Client: The target is a SnoaL-like domain-containing protein from Cytophagales: MTTFLTGCTFVVLNPIKKFKSTKTMKTAKEIVMNYMQEVWVNRRVDAIDRYISPQTFIQHNPNLDNGREALKQFLPYLFGTIMPQGSWEVKRVIAENDLVVVHSLAVAASGHRGTAVVDIFRVDDNQIVEHWDLSHEVPDTTRSGNPIV

The starting nanobody, numbered sequentially, is: QVQLVESGGGVVQPGRSLRLSCAASGSINSIIRMGWYRQAPGKQRELVASIIFFNDKTNYADSVKGRFTISRDNSKNTMYLQMNSLKPEDTAVYYCYARRFSGFSLSNSDEANYWGQGTQVTVSS

This is the structural model for those sequences.
């Protein structure tokens, strides 16, 4: 084994490597968590381009077309018209292989109980490429007294 | 909640035109889609035209393409269906329809989908 190949293939002592687009392997969980934080929690719609593939975004939500551009058209309406004073809070994130499940509370206005949302994402090559979701309005009460979020 | 009131139906001769209107009231800020369905006697209700509120993208049944135009007034929460070159097979009760963003619960369609009472369109000589 040469001194240049210990562990990783390359030792980063060369400023020239700063110019290469070296794709750092991130987990699917990290990608989706950062996406949720920037786009849904912080309402930065332009950040979609950092996380969702420009070539493939298979959409299973019945109200949206395929492709990240359809989502980019919808989110300003969601954030500006539907829930202008609302919030989005991530509760739980579970990942297995290329699938990530996100459990969230979406509140349209202060004082409202909100909606529990489950989003499922598939990640390929560090990009979100597929999305499903389900939701349920937060009820007044539950039999157990435990909240659904 | 959302309330929808249709108007503009009637009896017309083949080849003539009608314009339907649907006024929406209530919790209208959450509407993401509106449209028109129709139901002829003995047939299932079918989509005629729809419009998506966040990008104004329209969709039409093949049987009405080129003859019917859906539109909306940005300021009045009113949707229109201009029906030109009417044919006897266009005879039906026309229903205004709206979908709210209220989540994706398939077990509670009343929270997402709203229907008007219907307006009769009859095309006969």
């Amino acid at each position: 084994m040469t001194t240049f190949l210990t562990g990783c293939t390359f030792v980063v002592l060369n400023p020239i490597k700063k110019f290469k687009s070296t794709k750092t392997m991130k987990t699917a969980k990290e990608i989706v968590m950062n996406y949720m934080q920037e786009v849904w929690v912080n309402r930065r719609v332009d950040a979609i381009d950092r996380y969702i593939s420009p070539q493939t975004f298979i959409q299973h939500n019945p109200n949206l077309d395929n492709g990240r551009e359809a989502l980019k058209q919808f989110l300003p309406y969601l954030f500006g018209t539907i829930m202008p004073q609302g919030s989005w809070e991530v509760k739980r994130v579970i990942a297995e292989n290329d699938l990530v499940v996100v459990h969230s509370l979406a509140v349209a206005a202060s004082g409202h109980r909100g909606t529990a949302v489950v989003d499922i994402f598939r990640v390929d090559d560090n990009q979100i490429v597929e999305h499903w979701d389900l939701s349920h309005e937060v009820p007044d009460t539950t039999r157990s007294g435990n909240p659904i979020v | 909640q959302v309330q929808l009131v249709e108007s503009g139906g009637g009896v017309v001769q083949p080849g003539r035109s009608l314009r339907l209107s649907c006024a929406a009231s209530g919790s209208i800020n959450s509407i993401i889609r509106m449209g028109w369905y129709r139901q002829a006697p003995g047939k299932q209700r079918e989509l005629v035209a729809s419009i998506i509120f966040f990008n104004d993208k329209t969709n039409y049944a093949d049987s009405v393409k080129g003859r019917f135009t859906i539109s909306r007034d940005n300021s009045k929460n009113t949707m229109y269906l201009q029906m030109n070159s009417l044919k006897p097979e266009d005879t039906a009760v026309y229903y205004c329809y709206a979908r709210r963003f209220s989540g994706f619960s398939l077990s509670n369609s009343d929270e997402a989908n709203y229907w008007g009472q219907g307006t009769q369109v009859t095309v006969s000589s």

Consultant: All the structures and binding outcomes here are computed predictions, not measurements.

Client: The first mutant carries S30V, F54T and F104G. The binder's Ser30 grazes target Ile82, Phe54 packs against target Gln73, Phe74 and Tyr77, and Phe104 meets target Asp133, its backbone hydrogen-bonding to Ser135. Is complex formation favoured or disfavoured?

Consultant: Strongly disfavoured, the predictions say, with no reliable placement on the target. Losing two contacting rings may be too much, but no single edit can be blamed.

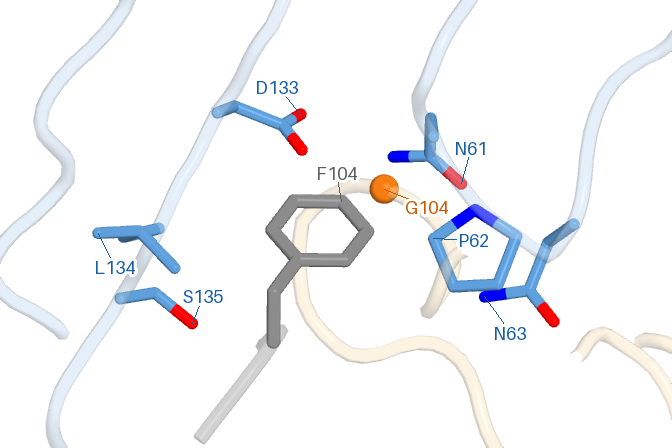
F104G near target Asn63, Asp133 and Ser135, with the old side chain gray, the new orange and the target blue. Dashes in these pictures mark polar contacts in a single prediction; the description keeps to bonds found in a majority of the models.

Client: Any binding benefit from I31V, F54I and E111L? Ile31's backbone hydrogen-bonds to target Tyr77, Phe54 sits as before, and Glu111 has no lasting contact.

Consultant: None; they are a large predicted liability. Again no trustworthy pose emerges, so contacts cannot explain it.

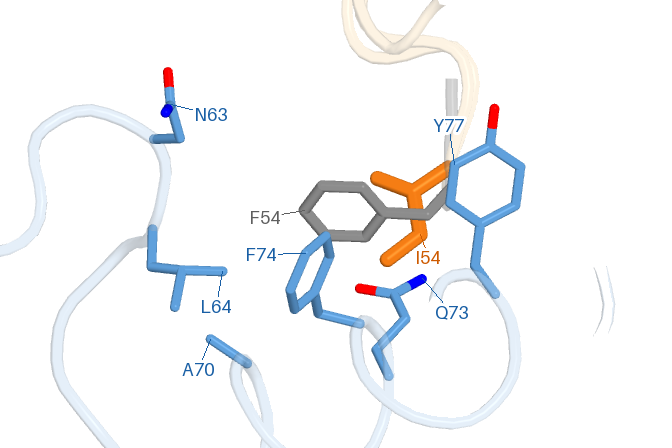
F54I beside target Gln73, Phe74 and Tyr77.

Client: Do L106K and S107P, at CDR3 positions without stable contacts, make the binder stick better?

Consultant: No, predicted binding stays roughly level. Lys106 stays free and Pro107 only brushes target Ser135, so the starting design remains the running best.

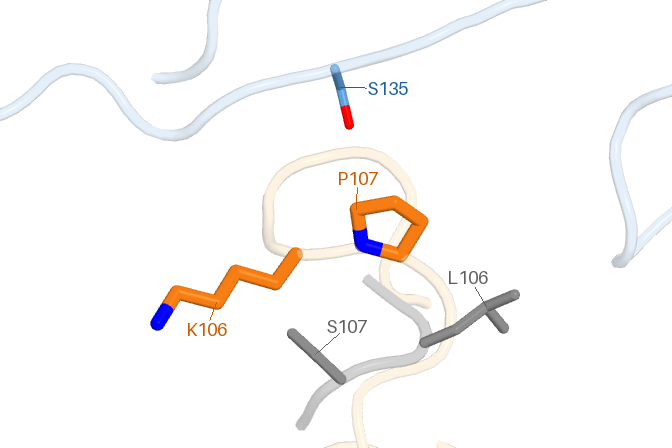
L106K and S107P with target Ser135.

Client: Is G103Q with L106K an upgrade? Gly103 skims target Thr115 and Ser135, while Leu106 holds nothing.

Consultant: Yes, a predicted upgrade, and both edits enter the running best. The pose shifts, and Gln103 hydrogen-bonds to target Asn61 and Asp133 and packs against Ser135. Lys106 merely grazes target Glu137, while Phe104 leaves target Asp133. Glutamine probably matters more, since its amide can both donate and accept hydrogen bonds, but it is not tested alone.

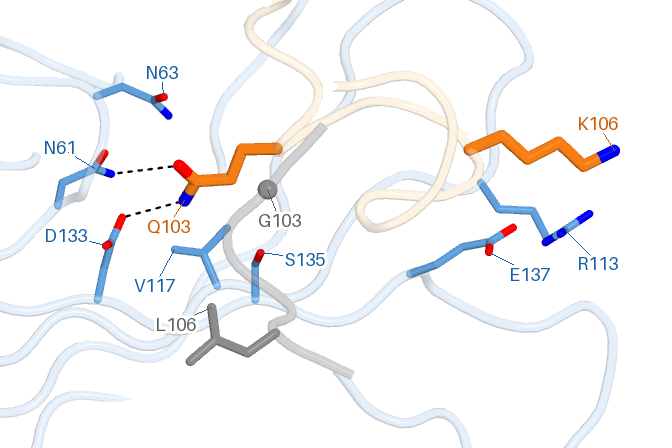
G103Q and L106K near target Asn61, Asp133, Ser135 and Glu137.

Client: Do S102T, S105I and S107P improve or worsen binding? Ser102 has no steady partner, Ser105 brushes target Thr115, and Ser107 brushes target Glu137.

Consultant: They improve predicted binding, and all three join the running best. Pro107 packs against target Thr115, Ser135, His136 and Glu137; Thr102 stays free and Ile105 touches only lightly. Gln103 adds a hydrogen bond to target Ser135, while Phe104 reaches target Trp40 and trades packing on Thr115 for a backbone hydrogen bond. Proline may stiffen the loop usefully, though its earlier neutral showing suggests that context matters.

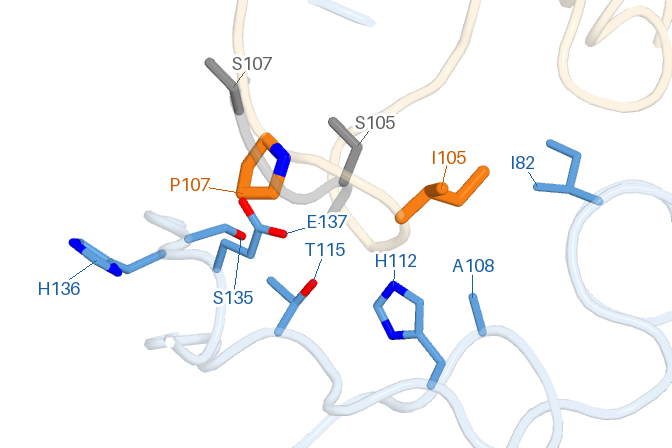
S107P and S105I near target Ile82, Thr115, Ser135, His136 and Glu137.

Client: Do S30L and F101H favour the complex? Ser30 grazes target Ile82, and Phe101 in CDR3 packs against target Asn63, Phe74, Leu78 and Ile82.

Consultant: They strongly disfavour it in the model. Leu30 packs against target Ile82, but His101 loses target Asn63 and Leu78. A smaller, more polar ring probably suits this largely hydrophobic patch less well.

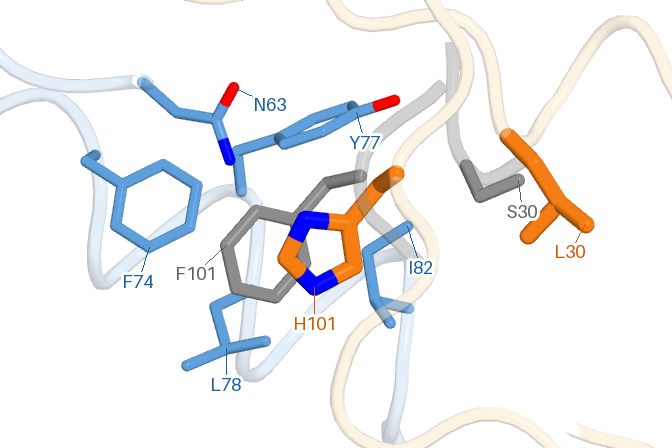
F101H and S30L near target Asn63, Phe74, Leu78 and Ile82.

Client: Any benefit from F53S and P107H? Phe53 now only skims target Tyr77, and Pro107 rests on target Thr115 and Ser135 through Glu137.

Consultant: None; they are a predicted liability. Ser53 still skims target Tyr77, but His107 keeps only target Glu137, and Phe104 loses target Trp40. Removing proline may unsettle the loop.

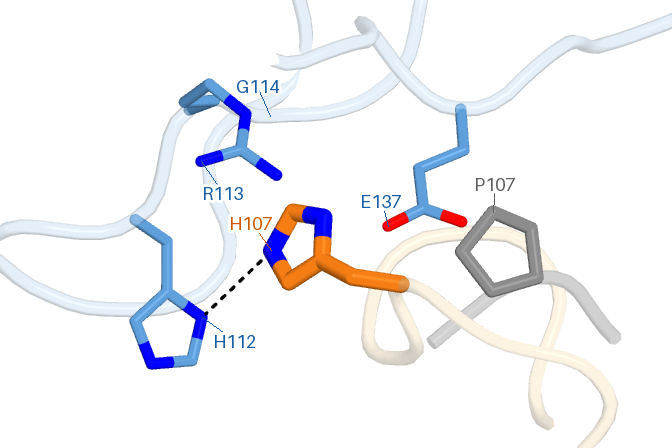
P107H near target His112, Arg113 and Glu137.

Client: Do I32L and F101M tighten binding? Ile32 in CDR1 lies against target Asn63 and Tyr77, and Phe101 occupies its hydrophobic patch.

Consultant: No, predicted binding is much worse. Leu32 loses target Tyr77, Met101 loses target Asn63 and Leu78, and Gln103's bonds to target Asn61 and Asp133 disappear. Both replacements are hydrophobic, so shape seems to count too.

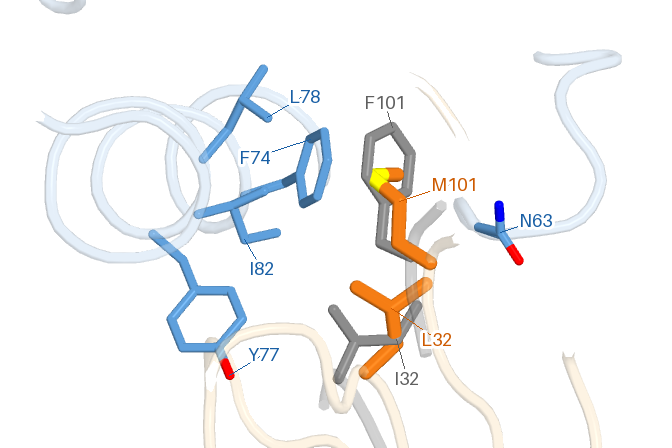
F101M and I32L near target Asn63, Phe74, Tyr77 and Leu78.

Client: Is N29G with F101E an upgrade? Asn29 lightly touches target Tyr77, Thr81 and Ile82, the last also contacted by Phe101.

Consultant: No, a large predicted downgrade. Gly29 gains a backbone hydrogen bond to target Tyr77, but Glu101 retains only target Phe74 and Ile82. Placing a charge among hydrophobic side chains is probably costly.

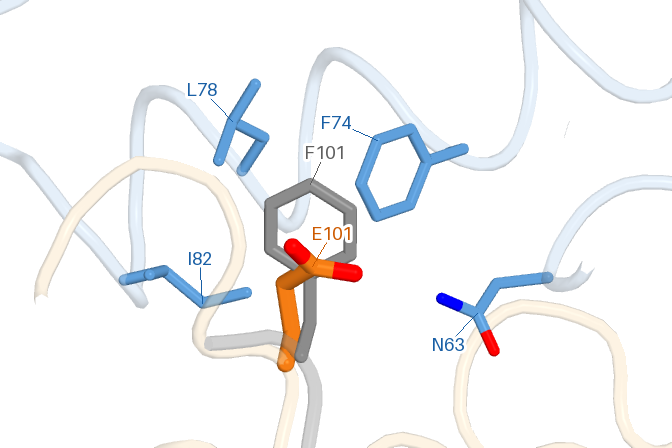
F101E beside target Phe74, Leu78 and Ile82.

Client: What do Q103G, K106P and P107E do to binding? Gln103 bonds to target Asn61, Asp133 and Ser135, Lys106 grazes target Glu137, and Pro107 packs along that strand.

Consultant: They sharply worsen it in the predictions. Gly103 and Glu107 hold nothing steadily, and Pro106 only brushes target Ser135. Two anchors apparently go at once.

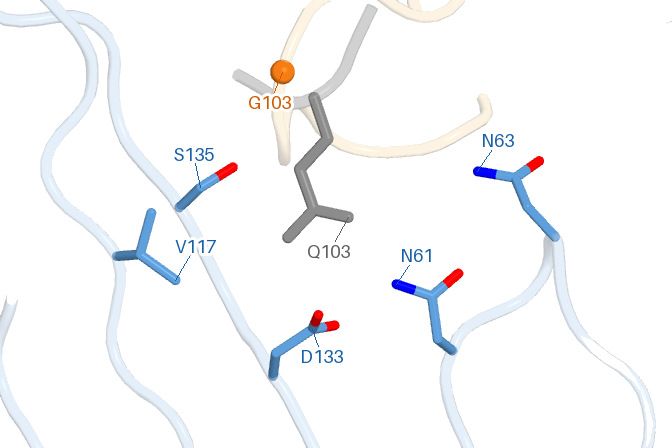
Q103G near target Asn61, Asp133 and Ser135.

Client: Is the complex favoured by R99S, F101S and I105L? Arg99 hydrogen-bonds to target Asn63, Phe101 packs there too, and Ile105 skims target Ile82, Ala108 and Thr115.

Consultant: It is heavily disfavoured, with no dependable pose predicted. Serines are probably too short to replace either the arginine's reach or the ring's surface.

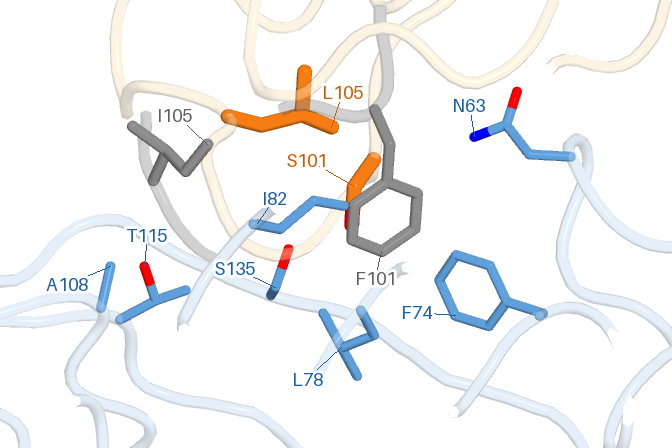
F101S and I105L near target Phe74, Leu78, Ile82 and Thr115.

Client: Any benefit from F53I and F54V in CDR2? Phe53 grazes target Tyr77, and Phe54 covers target Gln73, Phe74 and Tyr77.

Consultant: No predicted benefit, no harm, and the running best stands. Ile53 still grazes target Tyr77, while Val54 keeps target Gln73 and Tyr77 but loses Phe74. Neither ring seems essential here, so the earlier failures involving position 54 may reflect their other edits or the starting CDR3.

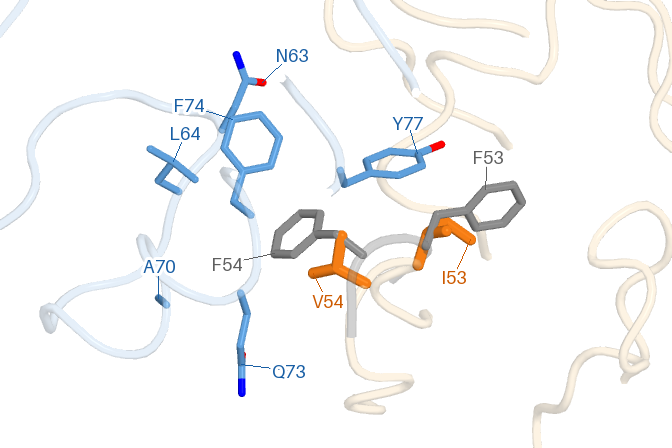
F54V and F53I beside target Gln73, Phe74 and Tyr77.

Client: Does the binder stick better with F53L and Q103R? Phe53 skims target Tyr77, and Gln103 bonds to target Asn61, Asp133 and Ser135.

Consultant: No, it is predicted to bind far worse. Leu53 touches as lightly as before. Arg103 forms a salt bridge with target Asp133 but loses the hydrogen bonds to Asn61 and Ser135. Charge pairing apparently cannot replace the smaller amide's fit.

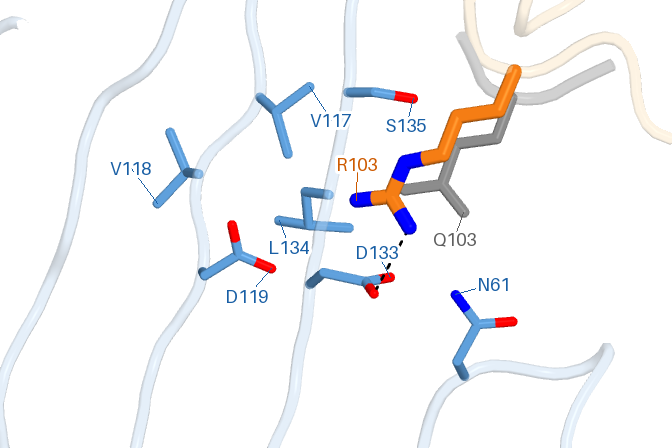
Q103R near target Asn61, Asp133 and Ser135.

Client: Is I32F with P107S an upgrade? Ile32 contacts target Asn63 and Tyr77, and Pro107 contacts target Thr115 and Ser135 through Glu137.

Consultant: No, a steep predicted downgrade. Phe32 keeps both partners, but Ser107 has none, and the backbone bonds from Ile31 to target Tyr77 and Phe104 to target Thr115 vanish. Added bulk in CDR1 or a looser CDR3 could be responsible.

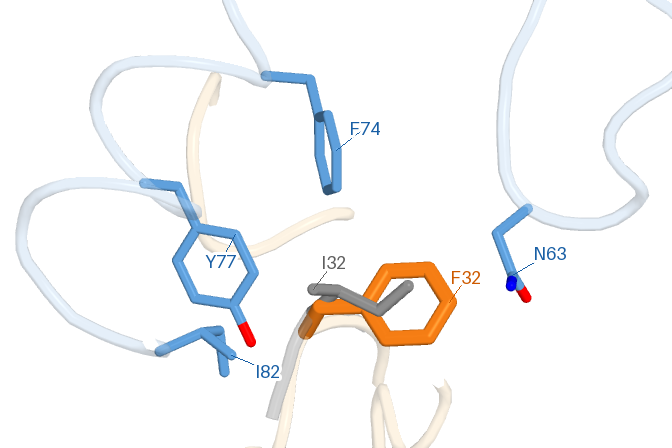
I32F beside target Asn63 and Tyr77.

Client: Do I31S, F101W and I105V help or hurt? Ile31's backbone bonds to target Tyr77, Phe101 lies in its patch, and Ile105 brushes target Ile82, Ala108 and Thr115.

Consultant: They hurt predicted binding badly, leaving no credible pose. Tryptophan may be too bulky, though there are no contacts to confirm that.

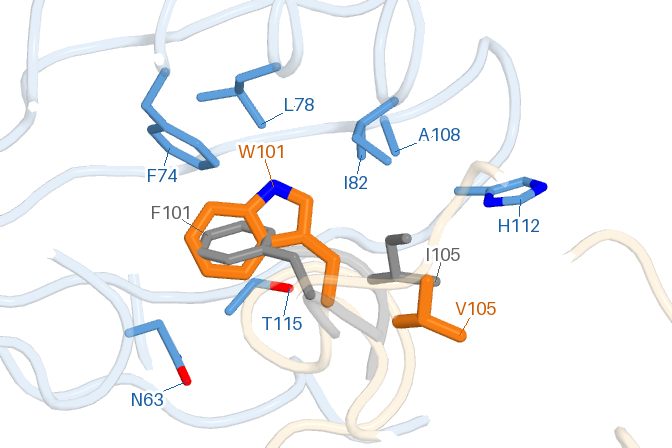
F101W and I105V near target Phe74, Leu78, Ile82 and Thr115.

Client: Do N29T, F101I and P107A favour the complex? Asn29 skims target Tyr77, Thr81 and Ile82, while Phe101 and Pro107 pack as before.

Consultant: They strongly disfavour it in the model. Thr29 changes little, Ile101 keeps only target Phe74, and Ala107 makes no lasting contact. The smaller side chains probably cannot cover the same surfaces.

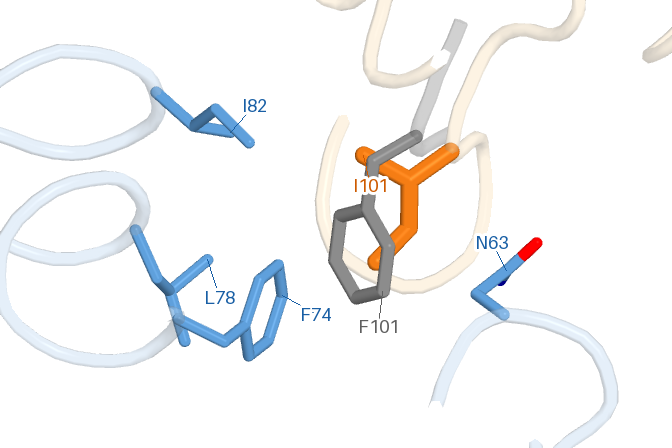
F101I beside target Phe74, Leu78 and Ile82.

Client: Any benefit from F53Y, F101W and I105T? Phe53 grazes target Tyr77, Ile105 brushes target Thr115 and its surroundings, and Phe101 contacts target Asn63, Phe74, Leu78 and Ile82.

Consultant: None; they are a major predicted liability. Tyr53 still only grazes, and Thr105 loses contact. Trp101 gains target Asn61 but loses Leu78, while Gln103 loses its bond to target Asn61. The larger ring may intrude on the glutamine's site.

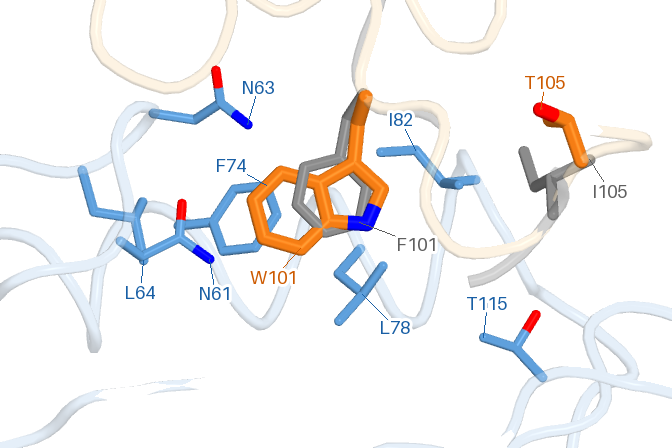
F101W and I105T near target Asn61, Phe74, Leu78 and Thr115.

Client: Which design comes out best overall?

Consultant: The one with S102T, G103Q, S105I, L106K and S107P, which has a confidently modelled interface and far better predicted binding than the start: QVQLVESGGGVVQPGRSLRLSCAASGSINSIIRMGWYRQAPGKQRELVASIIFFNDKTNYADSVKGRFTISRDNSKNTMYLQMNSLKPEDTAVYYCYARRFTQFIKPNSDEANYWGQGTQVTVSS

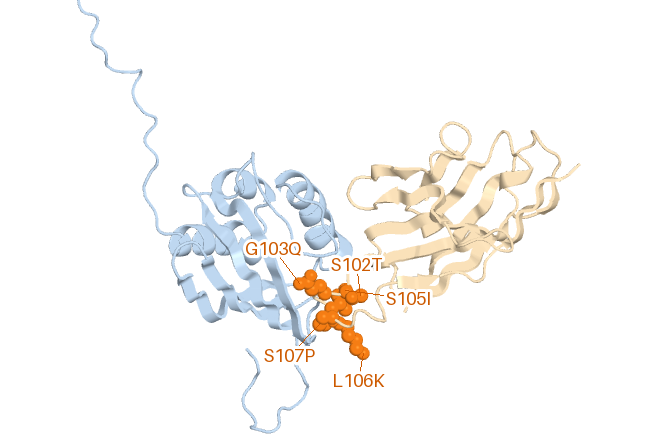
The final complex, with the target pale blue, the binder pale orange and the changed side chains as orange spheres.

Client: What does this target want from a binder?

Consultant: The predictions favour a CDR3 that combines hydrophobic packing with well-placed polar groups. Phe101 covers target Phe74, Leu78 and Ile82, and Phe104 nestles among target Trp40, Leu78, Met83, Trp88, Ala106 and Val117. Gln103 supplies a neutral amide for target Asn61, Asp133 and Ser135, Pro107 lies along the adjoining strand, and Arg99 bonds to target Asn63. Ile31, Ile32, Phe54 and Asn55 hold the target helix bearing Gln73 and Tyr77, where positions 53 and 54 can accept smaller hydrophobic residues.

The predictions argue against replacing Phe101, even with another ring, putting glycine or arginine at 103, or removing Pro107. Every mutant combines edits, so these preferences for individual positions remain inferences.